The starting design was an antibody Fv set against a bacterial heavy metal transport/detoxification protein, with loops from both chains lying across the target's helices and neighbouring loops.

Target: MKFSVPEMSCGHCVATIEKAVKSVDPDAEIACDLASKTVEINSGSSASDMNVAIKEAGYDSSLLETA

Starting design: VH: EVKLQESGPGLVAPSQSLSITCTVSGFSLTDYLVNWVRQPPGKGLEWLGMIHLDGSTNYNSALKSRLSISKDNSKSQVFLKMNSLQTDDTARYYCARDGSLSEGPLEVYWGQGTSVTVSS VL: DIELTQSPASLAVSLGQRATISCRASKSVSGKYVSNLFWYQQKPGQPPKLLIYLADDRASGVPDRFWGSGSGTDFTLNIHPVEEEDAATYYCQHIDRSSVTFGAGTKLEIK

The two are predicted to dock like this:
């Protein structure tokens, strides 16, 4: 699954998002791209749950693709 | 290897302007934001402002009217300008890159700082 | 704006003992999953060094005798056992997307 996170502009933003995602699924694999403002997640948890986790970390996000 | 190095005037007269250059290597300014922080002798750290990847800026609200941060991505340089200096602007001035996510613990990078004295 | 209040302003601790340093935020710095609270160490003549990020995660190369805890408005940095190289000033820091705030610092001396 892949999300647009336009407010992700910094390394501590990335660390915050990773910690939130891992709080939902400790086994999740995460790739953040600051240039494109995207977060790619490989997880058994739903895209809806991950979208909520990123928003609860303080960042607007929208789902781009599920796989 | 990530490095940041500040270069400034050393001594500045009161009411004049300060210009400091932060030269970076080992990363691109299009990928990371940079903070400016100062520390008066024997005192604590004071955040001055930041410049984002896209060149937008945020400033310490108490100093905003006197500060300007800009950069030149092609030269790998970030610039701090501060107007209307007073003696209490005497400090060590640092630039610092924000950390990046990698496997393992977060790391941030600071320059060694440059000393600026405001004196007649 | 968030204000950070550190206490004590200084403390002296014997080798091998525990040092506890507090940071109180004027508003909550925590969301559901993370707290945007950081700890730095600064030794004389050196730039600050990150110790703890997001309240309780250790930065690269930081030994496990340093640990952070807390949430909301109340945070602590603990050092146990205290070693001679720990003599330094410690700062808490809050970061959001548009601003950074530091606490006033806590000086740790080894007695």
């Amino acid at each position: 699954m892949k999300f647009s996170v336009p407010e992700m502009s910094c390394g501590h933003c990335v660390a915050t998002i990773e910690k939130a995602v891992k709080s939902v699924d400790p086994d999740a694999e995460i790739a953040c791209d600051l240039a494109s403002k995207t977060v790619e997640i490989n997880s058994g948890s739903s895209a809806s749950d991950m979208n909520v986790a990123i928003k609860e970390a303080g960042y607007d996000s929208s789902l781009l693709e599920t796989a | 290897e990530v490095k940041l190095q500040e270069s400034g005037p050393g001594l500045v007269a009161p009411s004049q302007s300060l210009s400091i250059t932060c030269t970076v290597s080992g990363f691109s300014l299009t990928d990371y934001l940079v903070n400016w922080v100062r520390q008066p002798p024997g005192k604590g750290l004071e955040w001055l402002g930041m410049i984002h990847l896209d060149g937008s800026t945020n400033y310490n609200s108490a100093l905003k009217s006197r500060l300007s941060i800009s950069k030149d991505n092609s030269k790998s340089q970030v610039f701090l300008k501060m107007n209307s200096l007073q003696t209490d602007d005497t400090a060590r001035y640092y630039c610092a890159r924000d950390g990046s996510l990698s496997e393992g613990p977060l790391e941030v990078y600071w320059g060694q700082g440059t000393s600026v004295t405001v004196s007649s | 704006d968030i204000e950070l209040t550190q206490s004590p302003a200084s403390l002296a601790v014997s080798l091998g003992q525990r040092a506890t340093i507090s940071c109180r935020a004027s508003k909550s710095v925590s969301g559901k999953y993370v707290s945007n609270l950081f700890w730095y160490q600064q030794k004389p003549g050196q730039p600050p060094k990150l110790l703890i990020y997001l309240a309780d995660d250790r930065a690269s190369g930081v030994p496990d005798r340093f640990w952070g805890s807390g949430s909301g408005t109340d945070f602590t940095l603990n050092i146990h056992p205290v070693e001679e190289e720990d003599a330094a000033t410690y700062y808490c820091q809050h970061i959001d997307r548009s601003s950074v705030t530091f606490g006033a610092g806590t000086k740790l001396e080894i007695k």

Every structure and outcome here was computed, and no binding was measured. H: and L: mark the heavy and light chains, each numbered sequentially, and residues without a prefix belong to the target.

H:D98 in CDR-H3 hydrogen-bonded to G11 and H12. The light chain covered helical residues from A15 to V24, with L:D56 and L:D57 forming salt bridges to K19. This design served as the first template.

The first mutant combined L to F at position H:53, which lay against L34, with D to I at position H:98. The predicted effect was strongly negative, and no reliable pose emerged. Isoleucine cannot reproduce the aspartate's side-chain hydrogen bonds, a plausible cause, though the two edits were not separated.

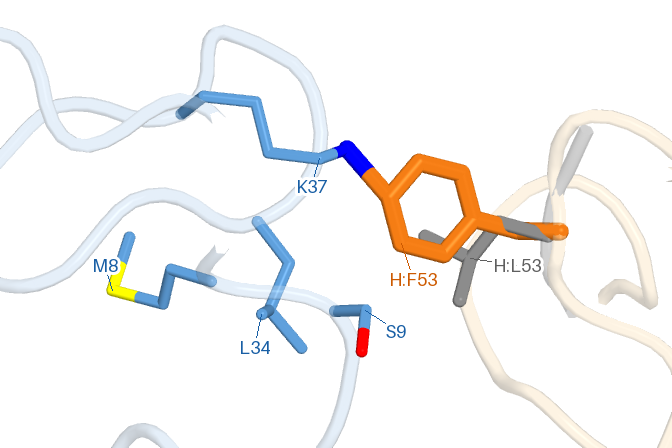
L to F at position H:53 near S9 and L34, with the old side chain gray, the new one orange and target residues blue. Dashes in these pictures mark polar contacts in a single prediction; the text counts only contacts that most of the models share.

Next came L to V at position H:101, which grazed V14 and E18, and R to H at position L:97, which touched E7 and Y59 and hydrogen-bonded to the G58 backbone. The predicted effect was neutral, and the template stayed. Histidine gave up G58 and Y59 but hydrogen-bonded to E7, while L:N36 reached the A57 backbone, so gains may have offset losses.

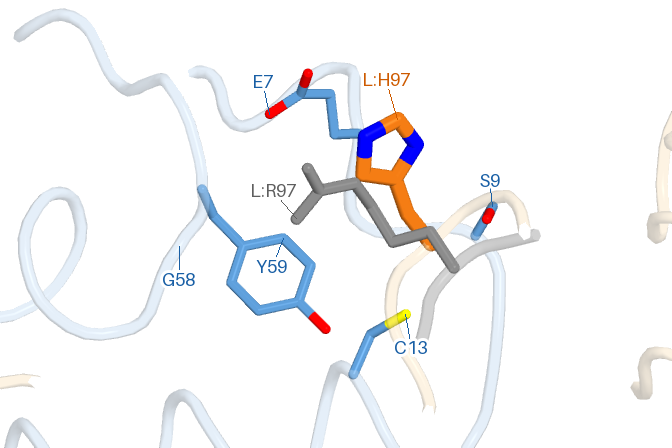
R to H at position L:97, with E7, G58 and Y59.

Two edits then bracketed H12: F to Y at position L:38, which brushed it, and I to P at position L:95, which rested against it. Their predicted effect was positive, making this the template. Both contacts persisted, and L:L54 gained T16. Proline may have steadied CDR-L3, but neither edit could be credited alone.

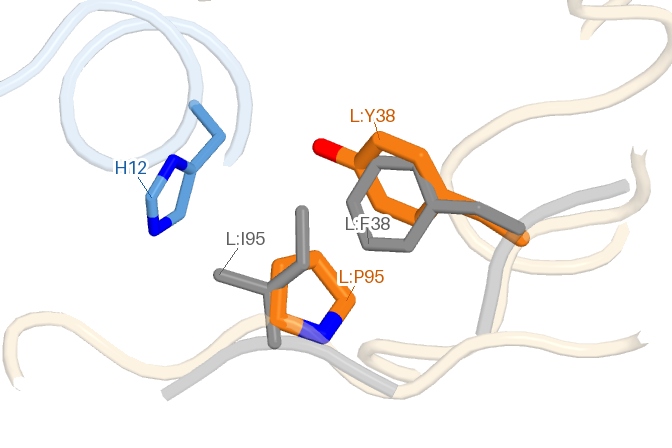
I to P at position L:95 and F to Y at position L:38, beside H12.

The following mutant carried Y to V at position L:33, V to Y at position L:34 and P to Q at position L:95. The old residues touched, respectively, S23 and V24; T16, K19 and A20; and H12. A large negative effect was predicted, with no dependable pose. Exchanging large and small side chains may have spoiled CDR-L1's fit to the helix, although the proline was lost too.

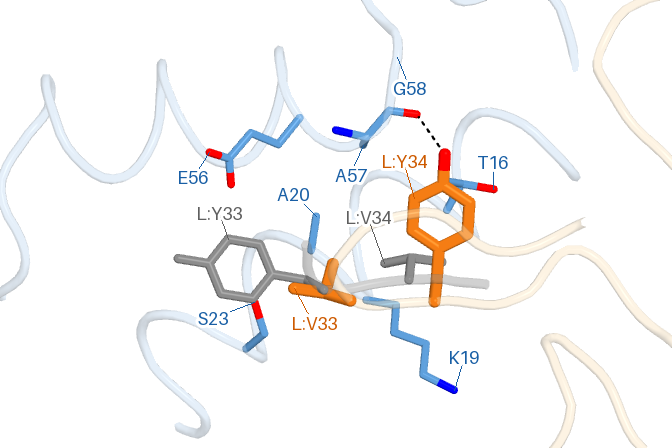
Y to V at position L:33 and V to Y at position L:34, near T16, K19, A20 and S23.

In CDR-H3, L to F at position H:106 replaced a leucine that scarcely reached G11 and A15. The predicted effect was positive, and the edit was carried forward. The ring settled against H12 and A15, probably filling space that leucine had left open.

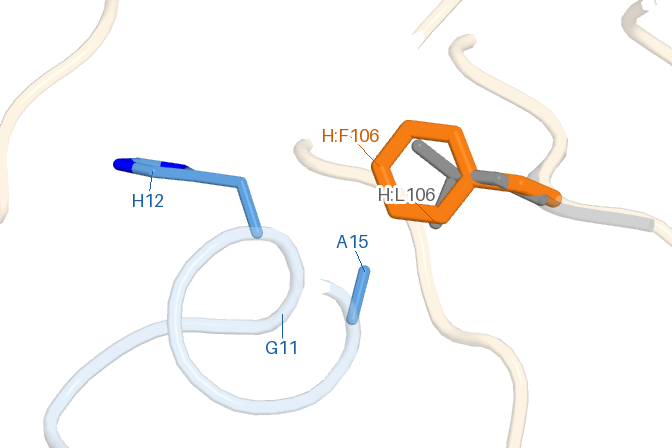
L to F at position H:106, with G11, H12 and A15.

That contact with H12 and A15 was then probed by F to N at position H:106. Here the predicted effect was sharply negative. Asparagine made no lasting contact, and L:N36 lost its hydrogen bond to T16. A small polar group apparently could not replace a broad nonpolar face.

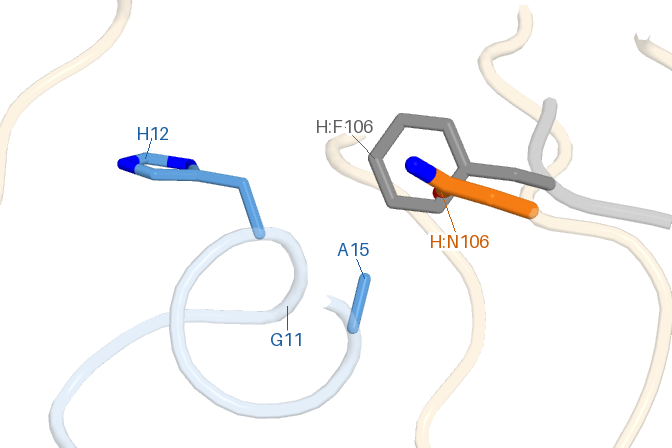
F to N at position H:106, with G11, H12 and A15.

L to M at position H:53, against L34, came with two reversions beside H12: F to L at position H:106 and P to I at position L:95. Together they had a large negative predicted effect. Methionine added S9, but leucine only skimmed the target and L:D96 lost a backbone hydrogen bond to H12. The weakened grip on H12 may explain the result without implicating methionine.

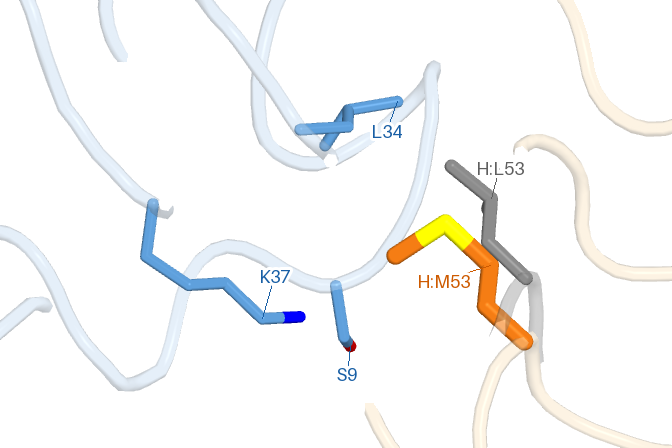
L to M at position H:53, with S9, L34 and K37.

Y to F at position L:33 removed only the hydroxyl from a ring lying on S23 and V24. The predicted effect was negative. Phenylalanine touched the same residues, so the contacts did not explain the preference for tyrosine.

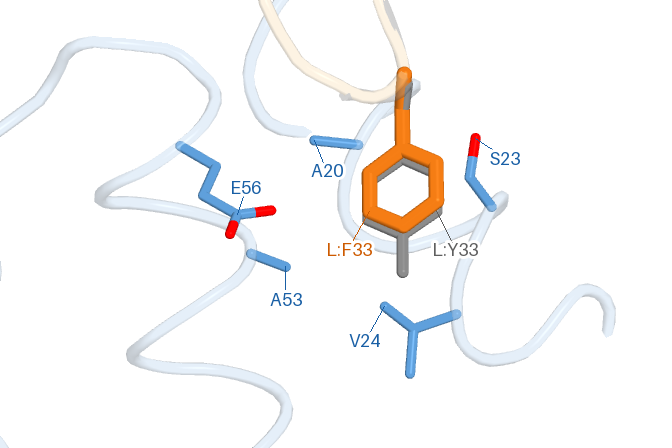
Y to F at position L:33, near A20, S23, V24 and E56.

G to F at position H:99 put a ring where glycine had lightly touched G11 and H12. This had a negative predicted effect. The ring met G11, H12 and A15, but H:F106 lost H12, suggesting that the two phenylalanines competed for one surface.

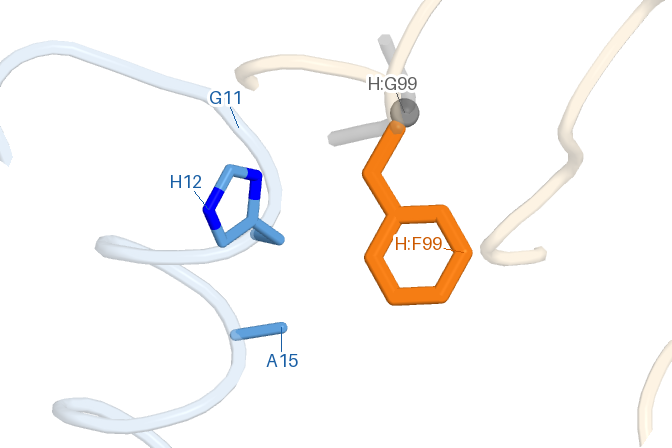
G to F at position H:99, with G11, H12 and A15.

R to D at position L:97 reversed the charge of an arginine that by now formed a salt bridge with E7, besides contacting G58 and Y59. The predicted effect was heavily negative. Those interactions vanished, and the aspartate sat close to E7, where like charges probably repelled.

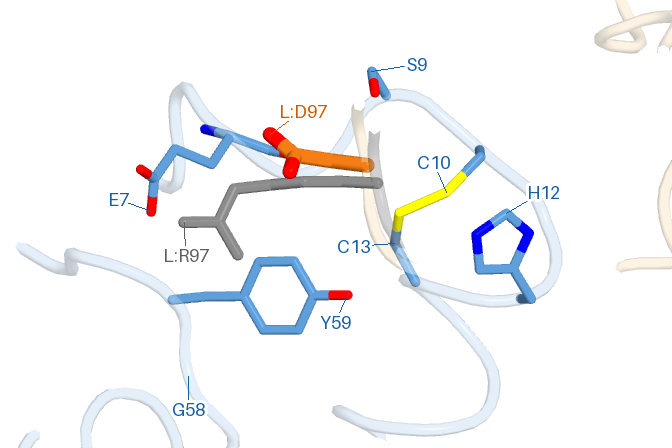
R to D at position L:97, with E7, G58 and Y59.

Another mutant paired G to P at position H:99, at the edge of G11 and H12, with V to L at position L:34, over T16, K19 and A20. The prediction was a large negative effect. Proline pressed on G11 and H12, while neighbouring H:D98 lost its packing there and its hydrogen bond to the H12 backbone. Leucine no longer touched A20. Proline may have distorted CDR-H3, though either edit could have contributed.

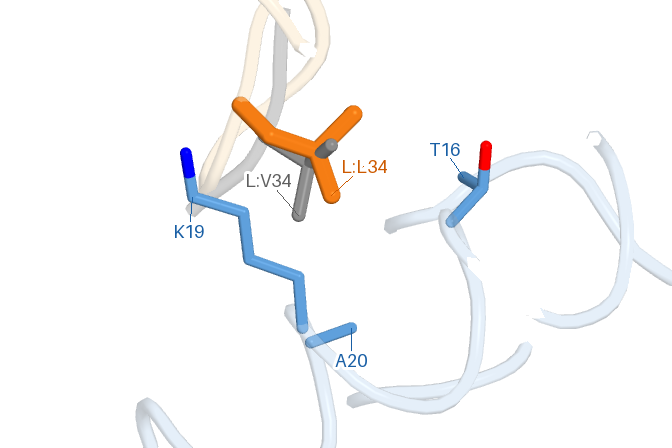
V to L at position L:34, with T16, K19 and A20.

Three light-chain edits followed: Y to G at position L:38, at the margin of H12; L to M at position L:54, on A15, T16 and K19; and R to K at position L:97, paired with E7. Their predicted effect was strongly negative. Lysine kept arginine's contacts, but glycine touched nothing consistently, the backbone hydrogen bond from L:54 to K19 disappeared, and H:D98 let go of H12. The damage therefore seemed to lie away from the lysine.

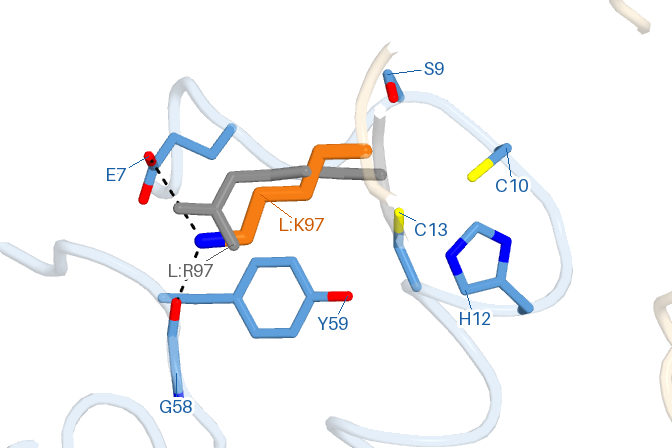
R to K at position L:97, with E7, G58 and Y59.

The next mutant joined H to K at position H:52, hydrogen-bonded to the S9 backbone; S to V at position H:100, grazing G11; and N to D at position L:36, hydrogen-bonded to T16. A positive effect was predicted, and all three entered the template. Lysine both hydrogen-bonded to S9 and lay against it, while the other two kept their predecessors' contacts. The fuller contact with S9 may have helped, but it was never isolated.

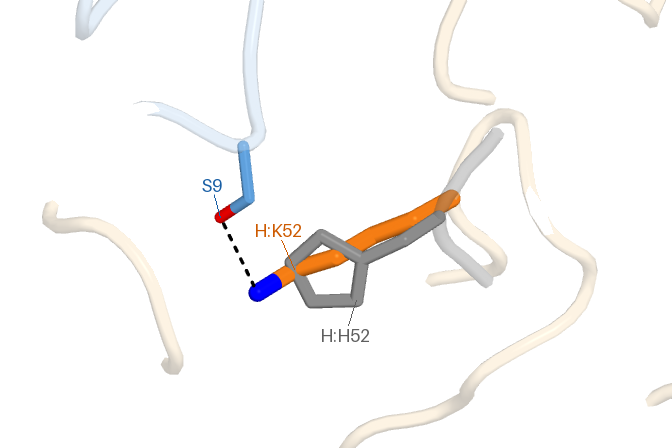
H to K at position H:52, beside S9.

S to R at position H:102, marginally touching E18 and C32, was combined with D to E at position L:36, bonded to T16, and Y to K at position L:38, near H12. The predicted effect was severely negative, leaving no credible pose. The longer acid may have overshot T16, or lysine may have been poorly accommodated beside H12.

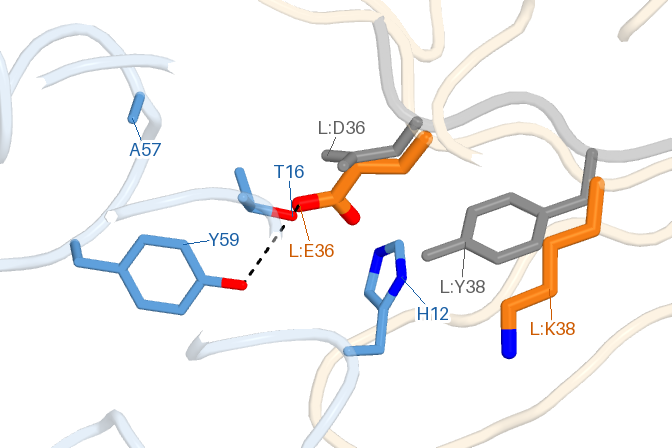
D to E at position L:36 and Y to K at position L:38, near H12 and T16.

V to P at position H:100 and G to S at position L:31, which only brushed G11 and E56 respectively, accompanied L to H at position L:54, on A15, T16 and K19. The predicted effect was large and negative. Serine reached A57 and new salt bridges formed elsewhere, but L:H54 lacked the T16 contact and the backbone hydrogen bond to K19. Those losses, or proline's constraint on CDR-H3, may have outweighed the gains.

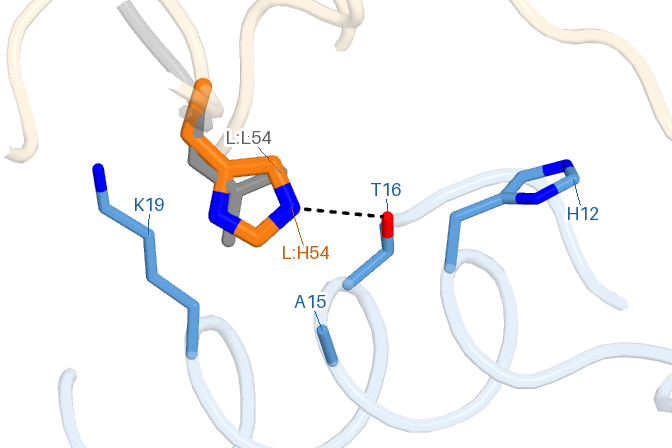
L to H at position L:54, with A15, T16 and K19.

The best design overall was the template carrying H:K52, H:V100, H:F106, L:D36, L:Y38 and L:P95. Its predicted effect relative to the start was strongly positive, and its interface was modelled with confidence.

Final design: VH: EVKLQESGPGLVAPSQSLSITCTVSGFSLTDYLVNWVRQPPGKGLEWLGMIKLDGSTNYNSALKSRLSISKDNSKSQVFLKMNSLQTDDTARYYCARDGVLSEGPFEVYWGQGTSVTVSS VL: DIELTQSPASLAVSLGQRATISCRASKSVSGKYVSDLYWYQQKPGQPPKLLIYLADDRASGVPDRFWGSGSGTDFTLNIHPVEEEDAATYYCQHPDRSSVTFGAGTKLEIK

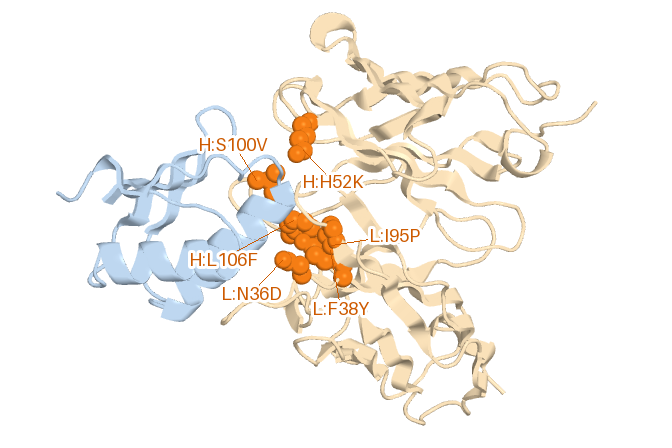
The final complex, with the target pale blue, the binder pale orange and side chains differing from the start as orange spheres.

The predictions favored a binder that enclosed H12, with a hydrogen-bonding aspartate at H:98, an aromatic ring at H:106 and glycine at H:99, probably to leave them room. Along the helix, the preferred design had tyrosine at L:33, compact aliphatic residues at L:34 and L:54, a short polar partner for T16 at L:36, and acids at L:56 and L:57 facing K19. E7 suited a positive or hydrogen-bonding side chain at L:97. L:Y38, L:P95, H:K52 and H:V100 were favored only as parts of combinations. The clearest things to avoid were an acid beside E7, a small polar residue at H:106, bulk at H:99, and new contacts gained at the expense of the hold on H12.